The starting design is an antibody Fv set against the FKBP-type PPIase domain of MIP, an outer membrane protein of Legionella pneumophila. Every structure and binding effect here is a model prediction, and experiments might show otherwise.

Target: SDTVTVEYTGRLIDGTVFDSTEKTGKPATFQVSQVIPGWTEALQLMPAGSTWEIYVPSGLAYGPRSVGGPIGPNETLIFKIHLISVKKSS

Starting design: VH: EVQLVQSGAEVKKPGESLKISCKGSGYFSMLDYLGWVRQMPGKGLEWMGIIGIFFDWTRYSPSFQGQVTISADKSITTAYLQWSSLKASDTAMYYCARRKIFIGGFFIDLWGQGTLVTVSS VL: DIVMTQTPLSSPVTLGQPASISCRSSQSLYDYNWGDFLSWLQQRPGQPPRLLIYEASIRFSGVPDRFSGSGAGTDFTLKISRVEAEDVGVYYCMQDLEVLSTFGGGTKVEIK

Predicted complex (target, then binder):
């Protein structure tokens, strides 16, 4: 699958930040096929260089399953994603 | 490159305390977990517990609850495993491992080299 | 706890021949978003474990294509199409459905 390089911040509805590339100061790289479904949908539509804020309902994230830390079951997640680049699979 | 480097082998006597470490280098997501796995001599793998590096959230497997303490120092991306009073039955290889839980999947993708702990009189 | 049962306990194999390892879980590992939460690990003699397969069938980066995983729900299989000397070791299945994983008992692959 395609690989993306992004800067992002993820937060809960109440504003709690649960993950952010700002913490490390470096962009992150993901395979599009191996992220939560809400990200896969967004990344397939985003132009390179764009910045989107997406609201991911729990059914497109982790659903009723608790994954530990600040993310509880049935959480809606909010991501601000800056898509830096896309590397197409050969 | 992301790596996990564990502290060196330990030889201890029953009743002594011990704290071993697992240091991560390279990129870690705020939701990446470090965990500890025990392998007793000639036996399989047992998950002991996990900790979130950046928010100090800890979960223990039931058989290890109250037996060890797992902690972290996020400023150096390091997890620790501690015993207040070692027993001979604590003789084992101890591995740390990274559990990816969030955006990039649910699997254990990285293992430390292991720390051999020998507890004998 | 989710119990993981592996068979066989030992699999002696002639060099160049296939090996097949079974894993059964006490409950379904299926998730509608992620597929089956089943990983396969390899532990070579004297080394830490390493990930081979995740989500039942996806090879981890750098893992040779002679390793393949299949199965769903509660029944899973790891296959090595042609066993090489470097494949000697113990193989573990592992459920990833819960935050704390559970390992199978291990299967020793050795050259006979």
């Amino acid at each position: 699958s395609d690989t993306v390089t992004v800067e992002y911040t993820g937060r809960l509805i109440d504003g709690t930040v649960f993950d952010s590339t700002e913490k490390t100061g470096k962009p992150a790289t993901f395979q599009v096929s191996q992220v939560i479904p809400g990200w896969t949908e967004a990344l397939q539509l985003m132009p390179a260089g764009s910045t989107w804020e997406i609201y991911v309902p729990s059914g497109l994230a982790y659903g009723p399953r608790s994954v530990g830390g600040p993310i509880g079951p049935n959480e809606t997640l909010i991501f601000k994603i800056h898509l830096i680049s896309v590397k197409k699979s050969s | 490159e992301v790596q996990l480097v564990q502290s060196g082998a330990e030889v201890k006597k029953p009743g002594e305390s011990l704290k071993i470490s697992c240091k991560g280098s390279g990129y870690f997501s705020m939701l990446d977990y470090l965990g500890w796995v025990r392998q007793m001599p000639g036996k399989g793998l047992e998950w002991m517990g996990i900790i979130g590096i950046f928010f100090d959230w800890t979960r223990y497997s039931p058989s290890f609850q109250g037996q060890v303490t797992i902690s972290a120092d996020k400023s150096i991306t390091t997890a620790y495993l501690q015993w207040s009073s070692l027993k001979a039955s604590d003789t084992a290889m101890y591995y740390c491992a990274r559990r990816k839980i969030f955006i990039g999947g649910f699997f254990i993708d990285l293992w430390g080299q292991g720390t051999l702990v020998t507890v004998s009189s | 706890d989710i119990v993981m049962t592996q068979t066989p306990l030992s699999s002696p194999v002639t060099l160049g021949q296939p090996a097949s390892i079974s894993c059964r879980s006490s409950q379904s590992l299926y998730d509608y978003n992620w597929g089956d939460f089943l990983s396969w690990l390899q532990q070579r003699p004297g080394q830490p474990p390493r990930l081979l397969i995740y989500e039942a069938s996806i090879r981890f980066s750098g893992v040779p294509d002679r390793f393949s995983g299949s199965g769903a729900g509660t029944d899973f299989t790891l296959k090595i199409s042609r066993v090489e000397a470097e494949d000697v070791g113990v193989y573990y299945c592992m459920q990833d459905l819960e935050v704390l994983s559970t390992f199978g008992g291990g299967t020793k692959v050795e050259i006979k």

Numbering is sequential along each chain. Binder residues are marked heavy or light, and all others are the target's. In CDR-H3, heavy Phe102 and Ile103 reach into a hydrophobic pocket lined by the target's Tyr8, Phe30, Val35, Trp39, Tyr62 and Phe79. CDR-H1 lies across Phe18 and Asp19, CDR-H2 covers the loop from Gly68 to Pro70, and CDR-L1 meets Ile36, Pro37 and Arg65. Each round mutates the template, the best design so far, and is judged against it.

Is heavy I101Y worth synthesizing for tighter binding? Probably not; predicted binding looks unchanged. The tyrosine stays against Val67 and reaches Ile71, but the backbones of heavy 101 and 102 lose their hydrogen bonds to Tyr62. The extra packing may only offset that loss.

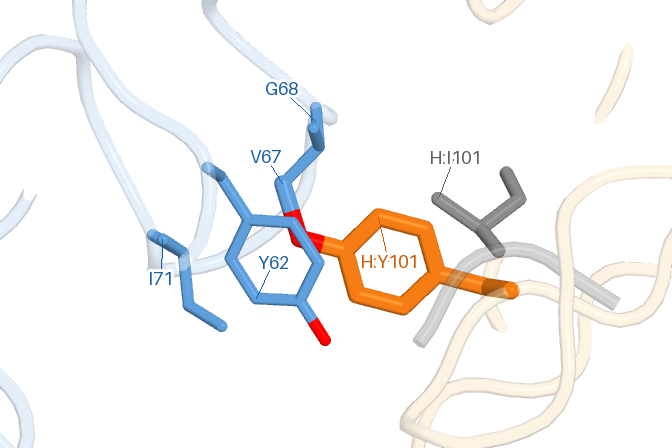
Heavy I101Y, old side chain in gray and new in orange, with the target's Tyr62, Val67 and Ile71 in blue. In every panel, a dashed line is a polar contact in that particular model; the description keeps to bonds found in a majority of the models.

Would heavy M30Y make the binder better? Probably not; it is predicted to do about as well. Methionine lies along Phe18, Asp19, Ser20 and Lys23. Tyrosine covers Thr16, Phe18 and Pro70 instead, and the backbone hydrogen bond moves from Asp19 to Phe18, apparently an even trade.

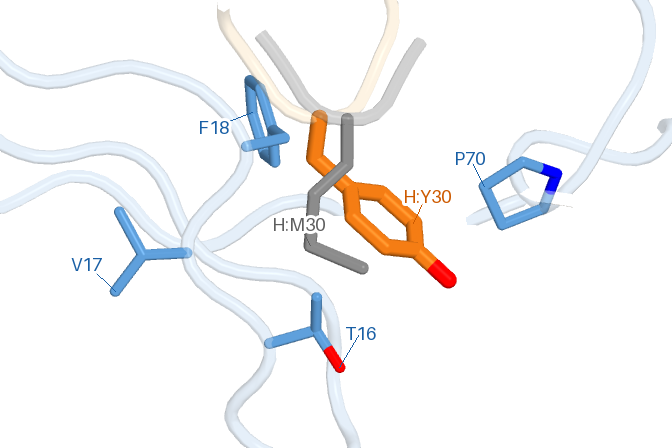
Heavy M30Y near Thr16, Phe18 and Pro70, with the old binder laid onto the new pose.

Gain, loss or no change from heavy G104F + light D31Q? No change is predicted. Phenylalanine turns glancing contact with Phe30 and Gln34 into packing, and glutamine settles against Pro64 and Arg65. Heavy Tyr33, however, lets go of Gly68 and Gly69, which may cancel the benefit. The starting design remains the template.

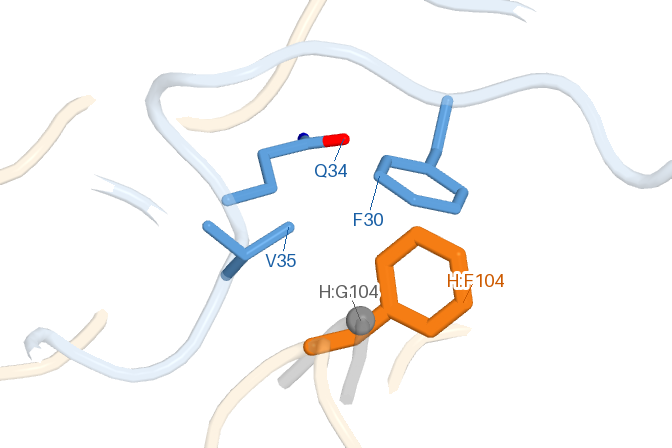
Heavy G104F beside Phe30, Gln34 and Val35.

In which direction does heavy T58I + heavy F106G + light W34F push binding? Upward, by prediction, making this the template. Heavy 106 gives up its packing against Tyr62, Arg65 and Val67, while the smaller ring at light 34 keeps Ile36 and adds Tyr62. Heavy 58 has no lasting contact either way. Removing bulk may ease crowding near Tyr62, though no mutation can be credited alone.

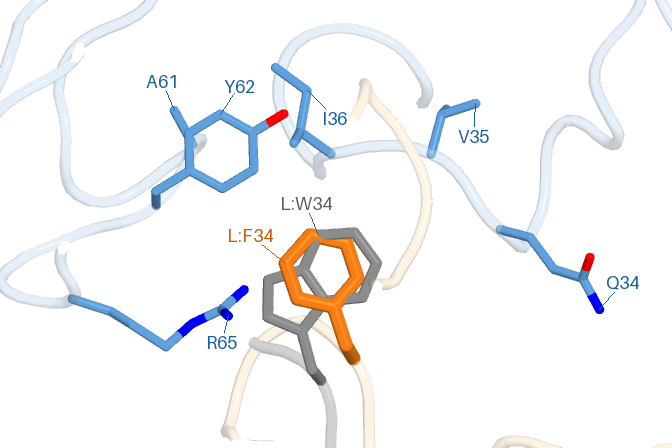
Light W34F near Ile36, Tyr62 and Arg65.

Is light F37L worth making for tighter binding? Yes, likely; predicted binding improves, and it is carried forward. Both side chains rest against Arg65, but with leucine the backbone of heavy Gly105 also hydrogen bonds to that arginine. The smaller residue may give Arg65 room to find this partner.

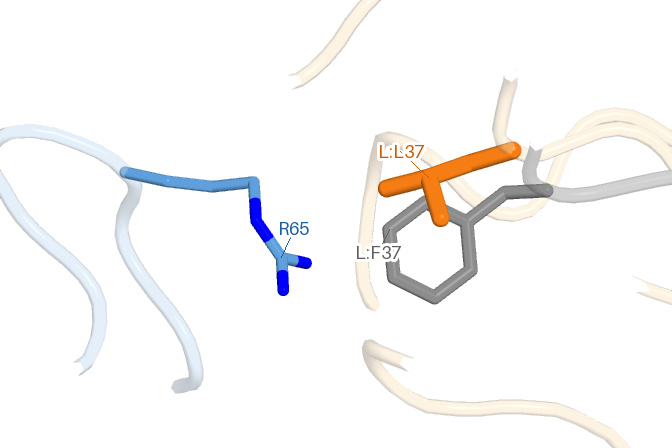
Light F37L beside Arg65.

Would heavy F102W + light N33M + light F34Y improve the binder? Probably not; it is predicted to be worse and is dropped. Tryptophan fills more of the pocket and hydrogen bonds to Tyr8 and Asp19. Methionine adds packing but cannot make asparagine's hydrogen bonds to the backbones of Gly59 and Ala61. Tyrosine bonds to Ala61 but leaves Ile36 and Tyr62, and Arg65 loses backbone partners on both chains. These losses may outweigh the fuller pocket.

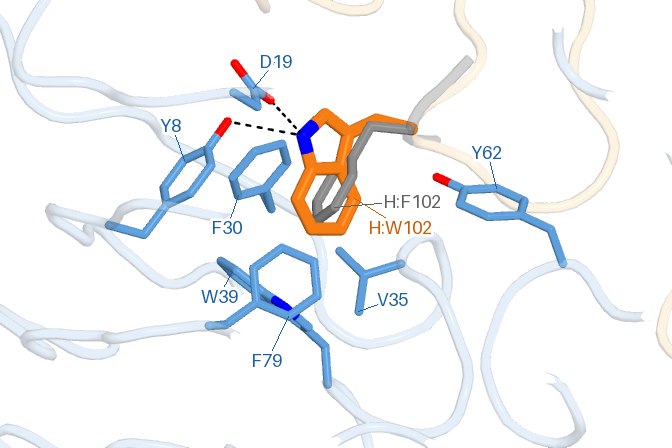
Heavy F102W among Tyr8, Asp19, Phe30, Trp39 and Phe79.

Gain, loss or no change from heavy G52N + light L97F? No computed change, so the template stands. Heavy 52 finds no steady partner with either residue. Light 97 keeps its backbone hydrogen bond to Arg65 and now lays a ring against it, to no evident benefit.

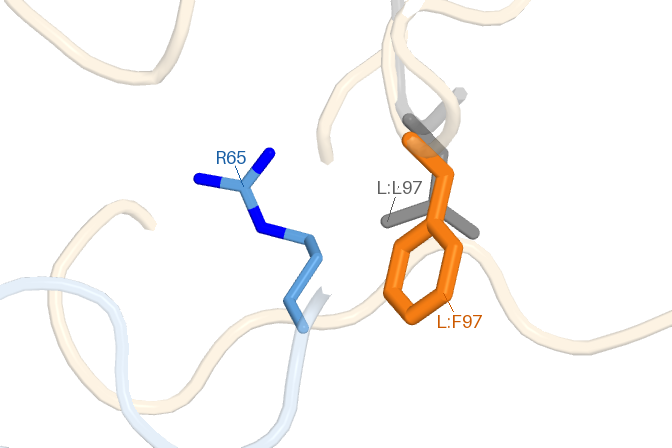
Light L97F next to Arg65.

Which way does heavy G52N + heavy F102S + heavy I103L move binding? Upward, in the model, and all three are kept. In the template, heavy Phe102 occupies the pocket while heavy Ile103 packs only against Phe30. Serine largely vacates that space, and leucine takes up Tyr8, Phe30, Val35, Trp39 and Phe79, pairing its backbone with that of Ile36. Heavy Asn52 still lacks a partner. One well-seated side chain may suit the pocket better than two competing ones.

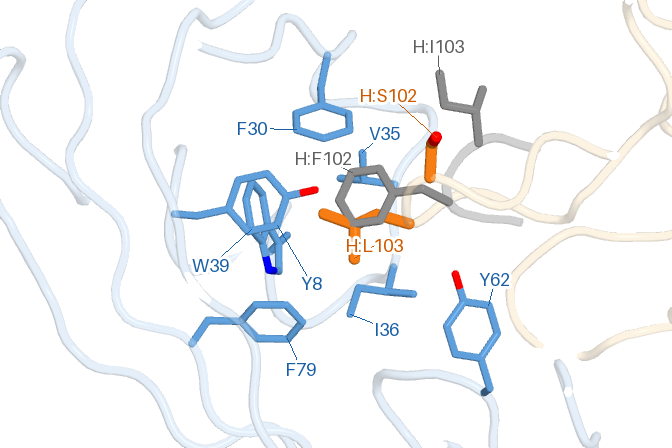
Heavy I103L + heavy F102S among Tyr8, Phe30, Ile36, Trp39 and Phe79, with the old binder laid onto the new pose.

Does light N33G merit synthesis? No, it is predicted to bind worse. Glycine loses the hydrogen bonds to the backbones of Gly59 and Ala61 and only grazes Pro37, while neighboring light Phe34 slips off Tyr62. The asparagine, which stays, appears to anchor this loop.

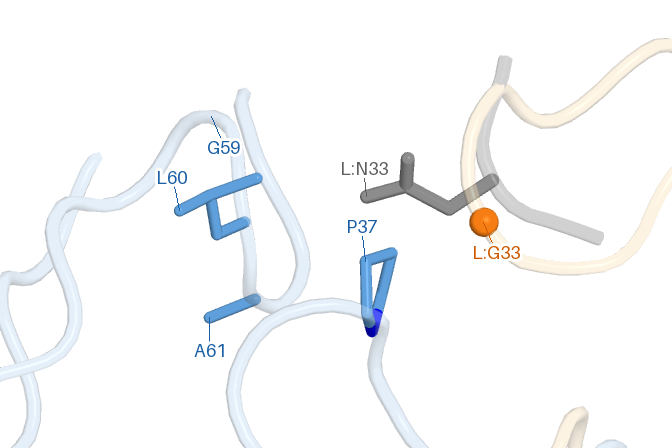
Light N33G near Pro37, Gly59 and Ala61.

Would heavy Y27V make a better binder? Probably, by a slight predicted margin, and it joins the template. This CDR-H1 position exchanges packing against Thr24 for packing against Lys26. The contacts do not explain why that helps.

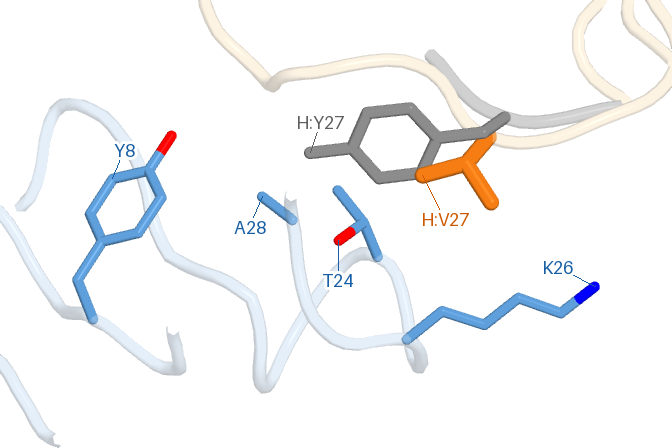
Heavy Y27V near Thr24, Lys26 and Ala28.

Gain, loss or no change from heavy Y33L + heavy I101V? A slight predicted gain, which is carried forward. Leucine stays against Gly68 but lacks the hydroxyl that bonds to the backbones of Val67 and Gly69. Heavy Asn52 now bonds to the backbone of Gly68, perhaps compensating. Heavy 101 only brushes the target before and after.

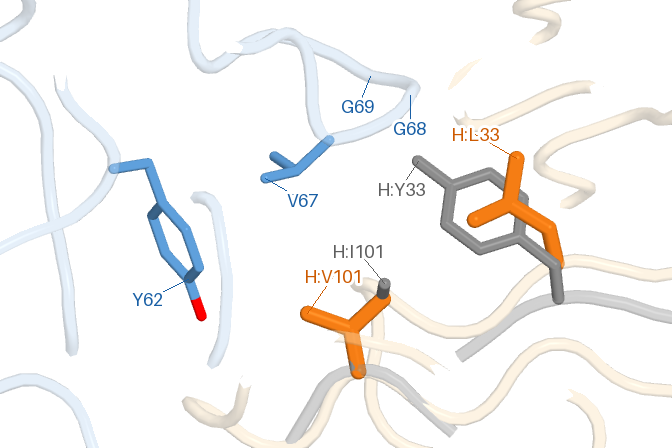
Heavy Y33L + heavy I101V beside Tyr62, Val67, Gly68 and Gly69.

Where does heavy N52A + heavy W57Y push binding? Nowhere; the prediction stays put, as does the template. Alanine forfeits the hydrogen bond to Gly68, while tyrosine covers Gly68 and Gly69 as tryptophan does. Either flat ring seems to suit this glycine stretch, and a new bond from light Tyr32 to Gly59 may offset the loss.

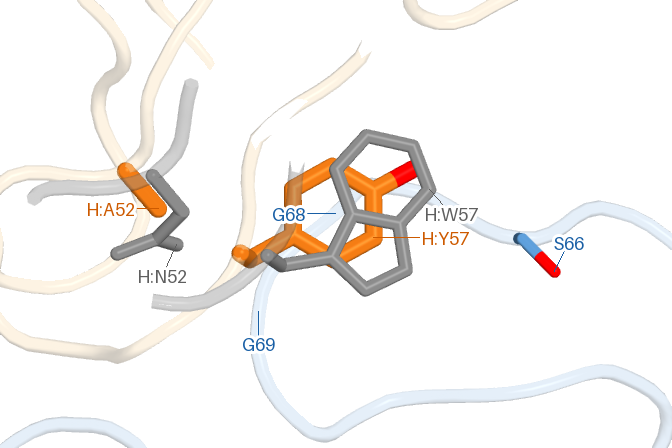
Heavy W57Y + heavy N52A near Ser66, Gly68 and Gly69.

Is heavy D56N + light L97F worth synthesizing? Probably not; computed binding looks the same, and neither is kept. Heavy 56 has no stable contact with the target, charged or neutral. The phenylalanine again rests on Arg65, while heavy Leu33 loses touch with Gly68.

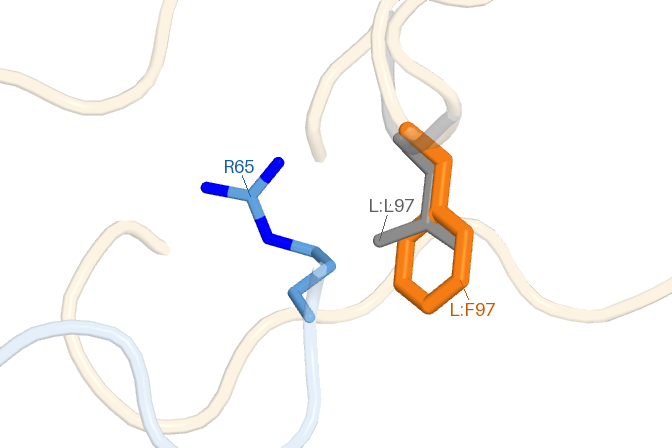
Light L97F with Arg65.

Would light L97F alone improve the binder? Probably not; the prediction is level, so leucine stays. The ring adds packing against Arg65 here too. What matters at this position may be the backbone hydrogen bond, which both residues supply.

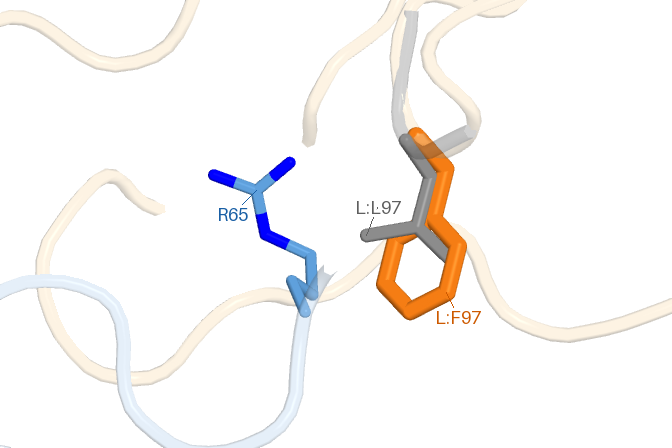
Light L97F alongside Arg65.

Gain, loss or no change from heavy V27N + heavy L31M? A slight gain is predicted, and the pair enters the template. Asparagine eases away from Thr24. Methionine keeps Phe18 and Asp19 and reaches Tyr62 in place of Ile71, while the backbone of heavy Leu103 gains a hydrogen bond to Tyr62. A flexible chain may fit well between these aromatic rings, though its effect is not isolated.

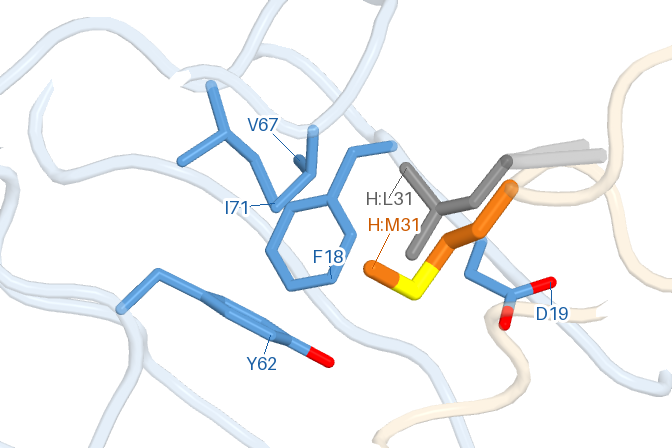
Heavy L31M among Phe18, Asp19, Tyr62 and Ile71.

In which direction does heavy N27Y + heavy W57Y + light Y30L push binding? Nowhere much, by prediction, and the template holds. Heavy Tyr27 regains Thr24, heavy Tyr57 keeps Gly68 but not Gly69, and light 30 still has no lasting contact. Arg65 gains packing from light Leu37 but loses its bond to light Leu97, so small shifts seem to cancel.

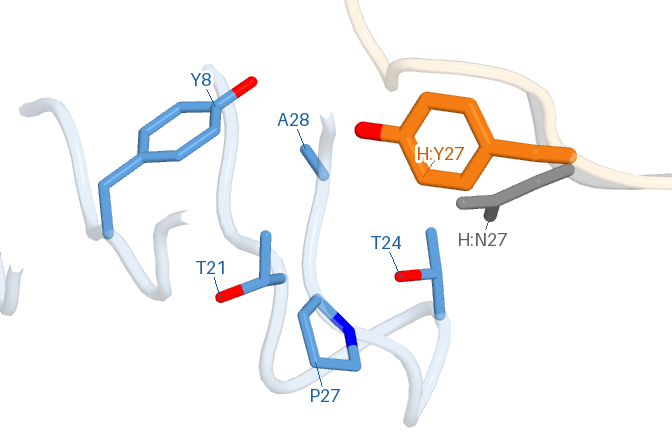
Heavy N27Y near Thr24, Pro27 and Ala28.

The best design, predicted to be far better than the start, carries heavy Y27N + L31M + Y33L + G52N + T58I + I101V + F102S + I103L + F106G and light W34F + F37L. Its interface is modelled with confidence.

Final design: VH: EVQLVQSGAEVKKPGESLKISCKGSGNFSMMDLLGWVRQMPGKGLEWMGIINIFFDWIRYSPSFQGQVTISADKSITTAYLQWSSLKASDTAMYYCARRKVSLGGGFIDLWGQGTLVTVSS VL: DIVMTQTPLSSPVTLGQPASISCRSSQSLYDYNFGDLLSWLQQRPGQPPRLLIYEASIRFSGVPDRFSGSGAGTDFTLKISRVEAEDVGVYYCMQDLEVLSTFGGGTKVEIK

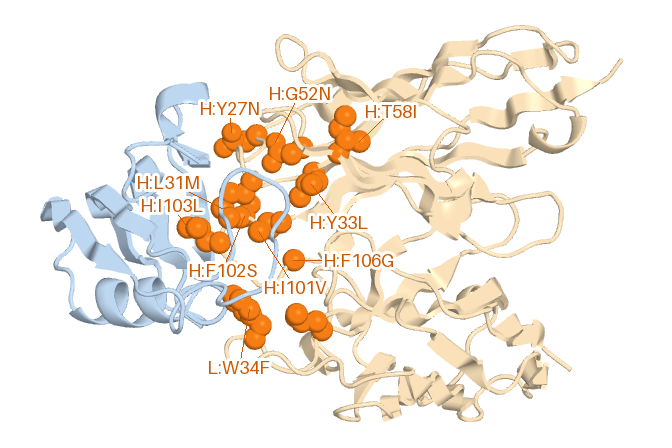
The whole final complex, with the target pale blue, the binder pale orange and side chains that differ from the start as orange spheres.

What does this target want from a binder? The predictions favor leucine at heavy 103 in the hydrophobic pocket, with small neighbors at heavy 102 and 106 and a loop backbone that bonds to Ile36 and Tyr62. Beside it, they favor asparagine at light 33 for the backbones of Gly59 and Ala61, phenylalanine at light 34 against Ile36 and Tyr62, and leucine over phenylalanine at light 37. Arg65 takes polar partners: a salt bridge from light Asp31 and a backbone bond from light 97. Methionines at heavy 30 and 31 cover Phe18 and Asp19, and an aromatic ring at heavy 57 lies on the glycine loop.

The predictions argue against removing the polar anchor at light 33, and against adding rings merely for more contact. No round that puts a larger aromatic residue at heavy 30, 101, 102 or 104, or at light 97, improves modelled binding.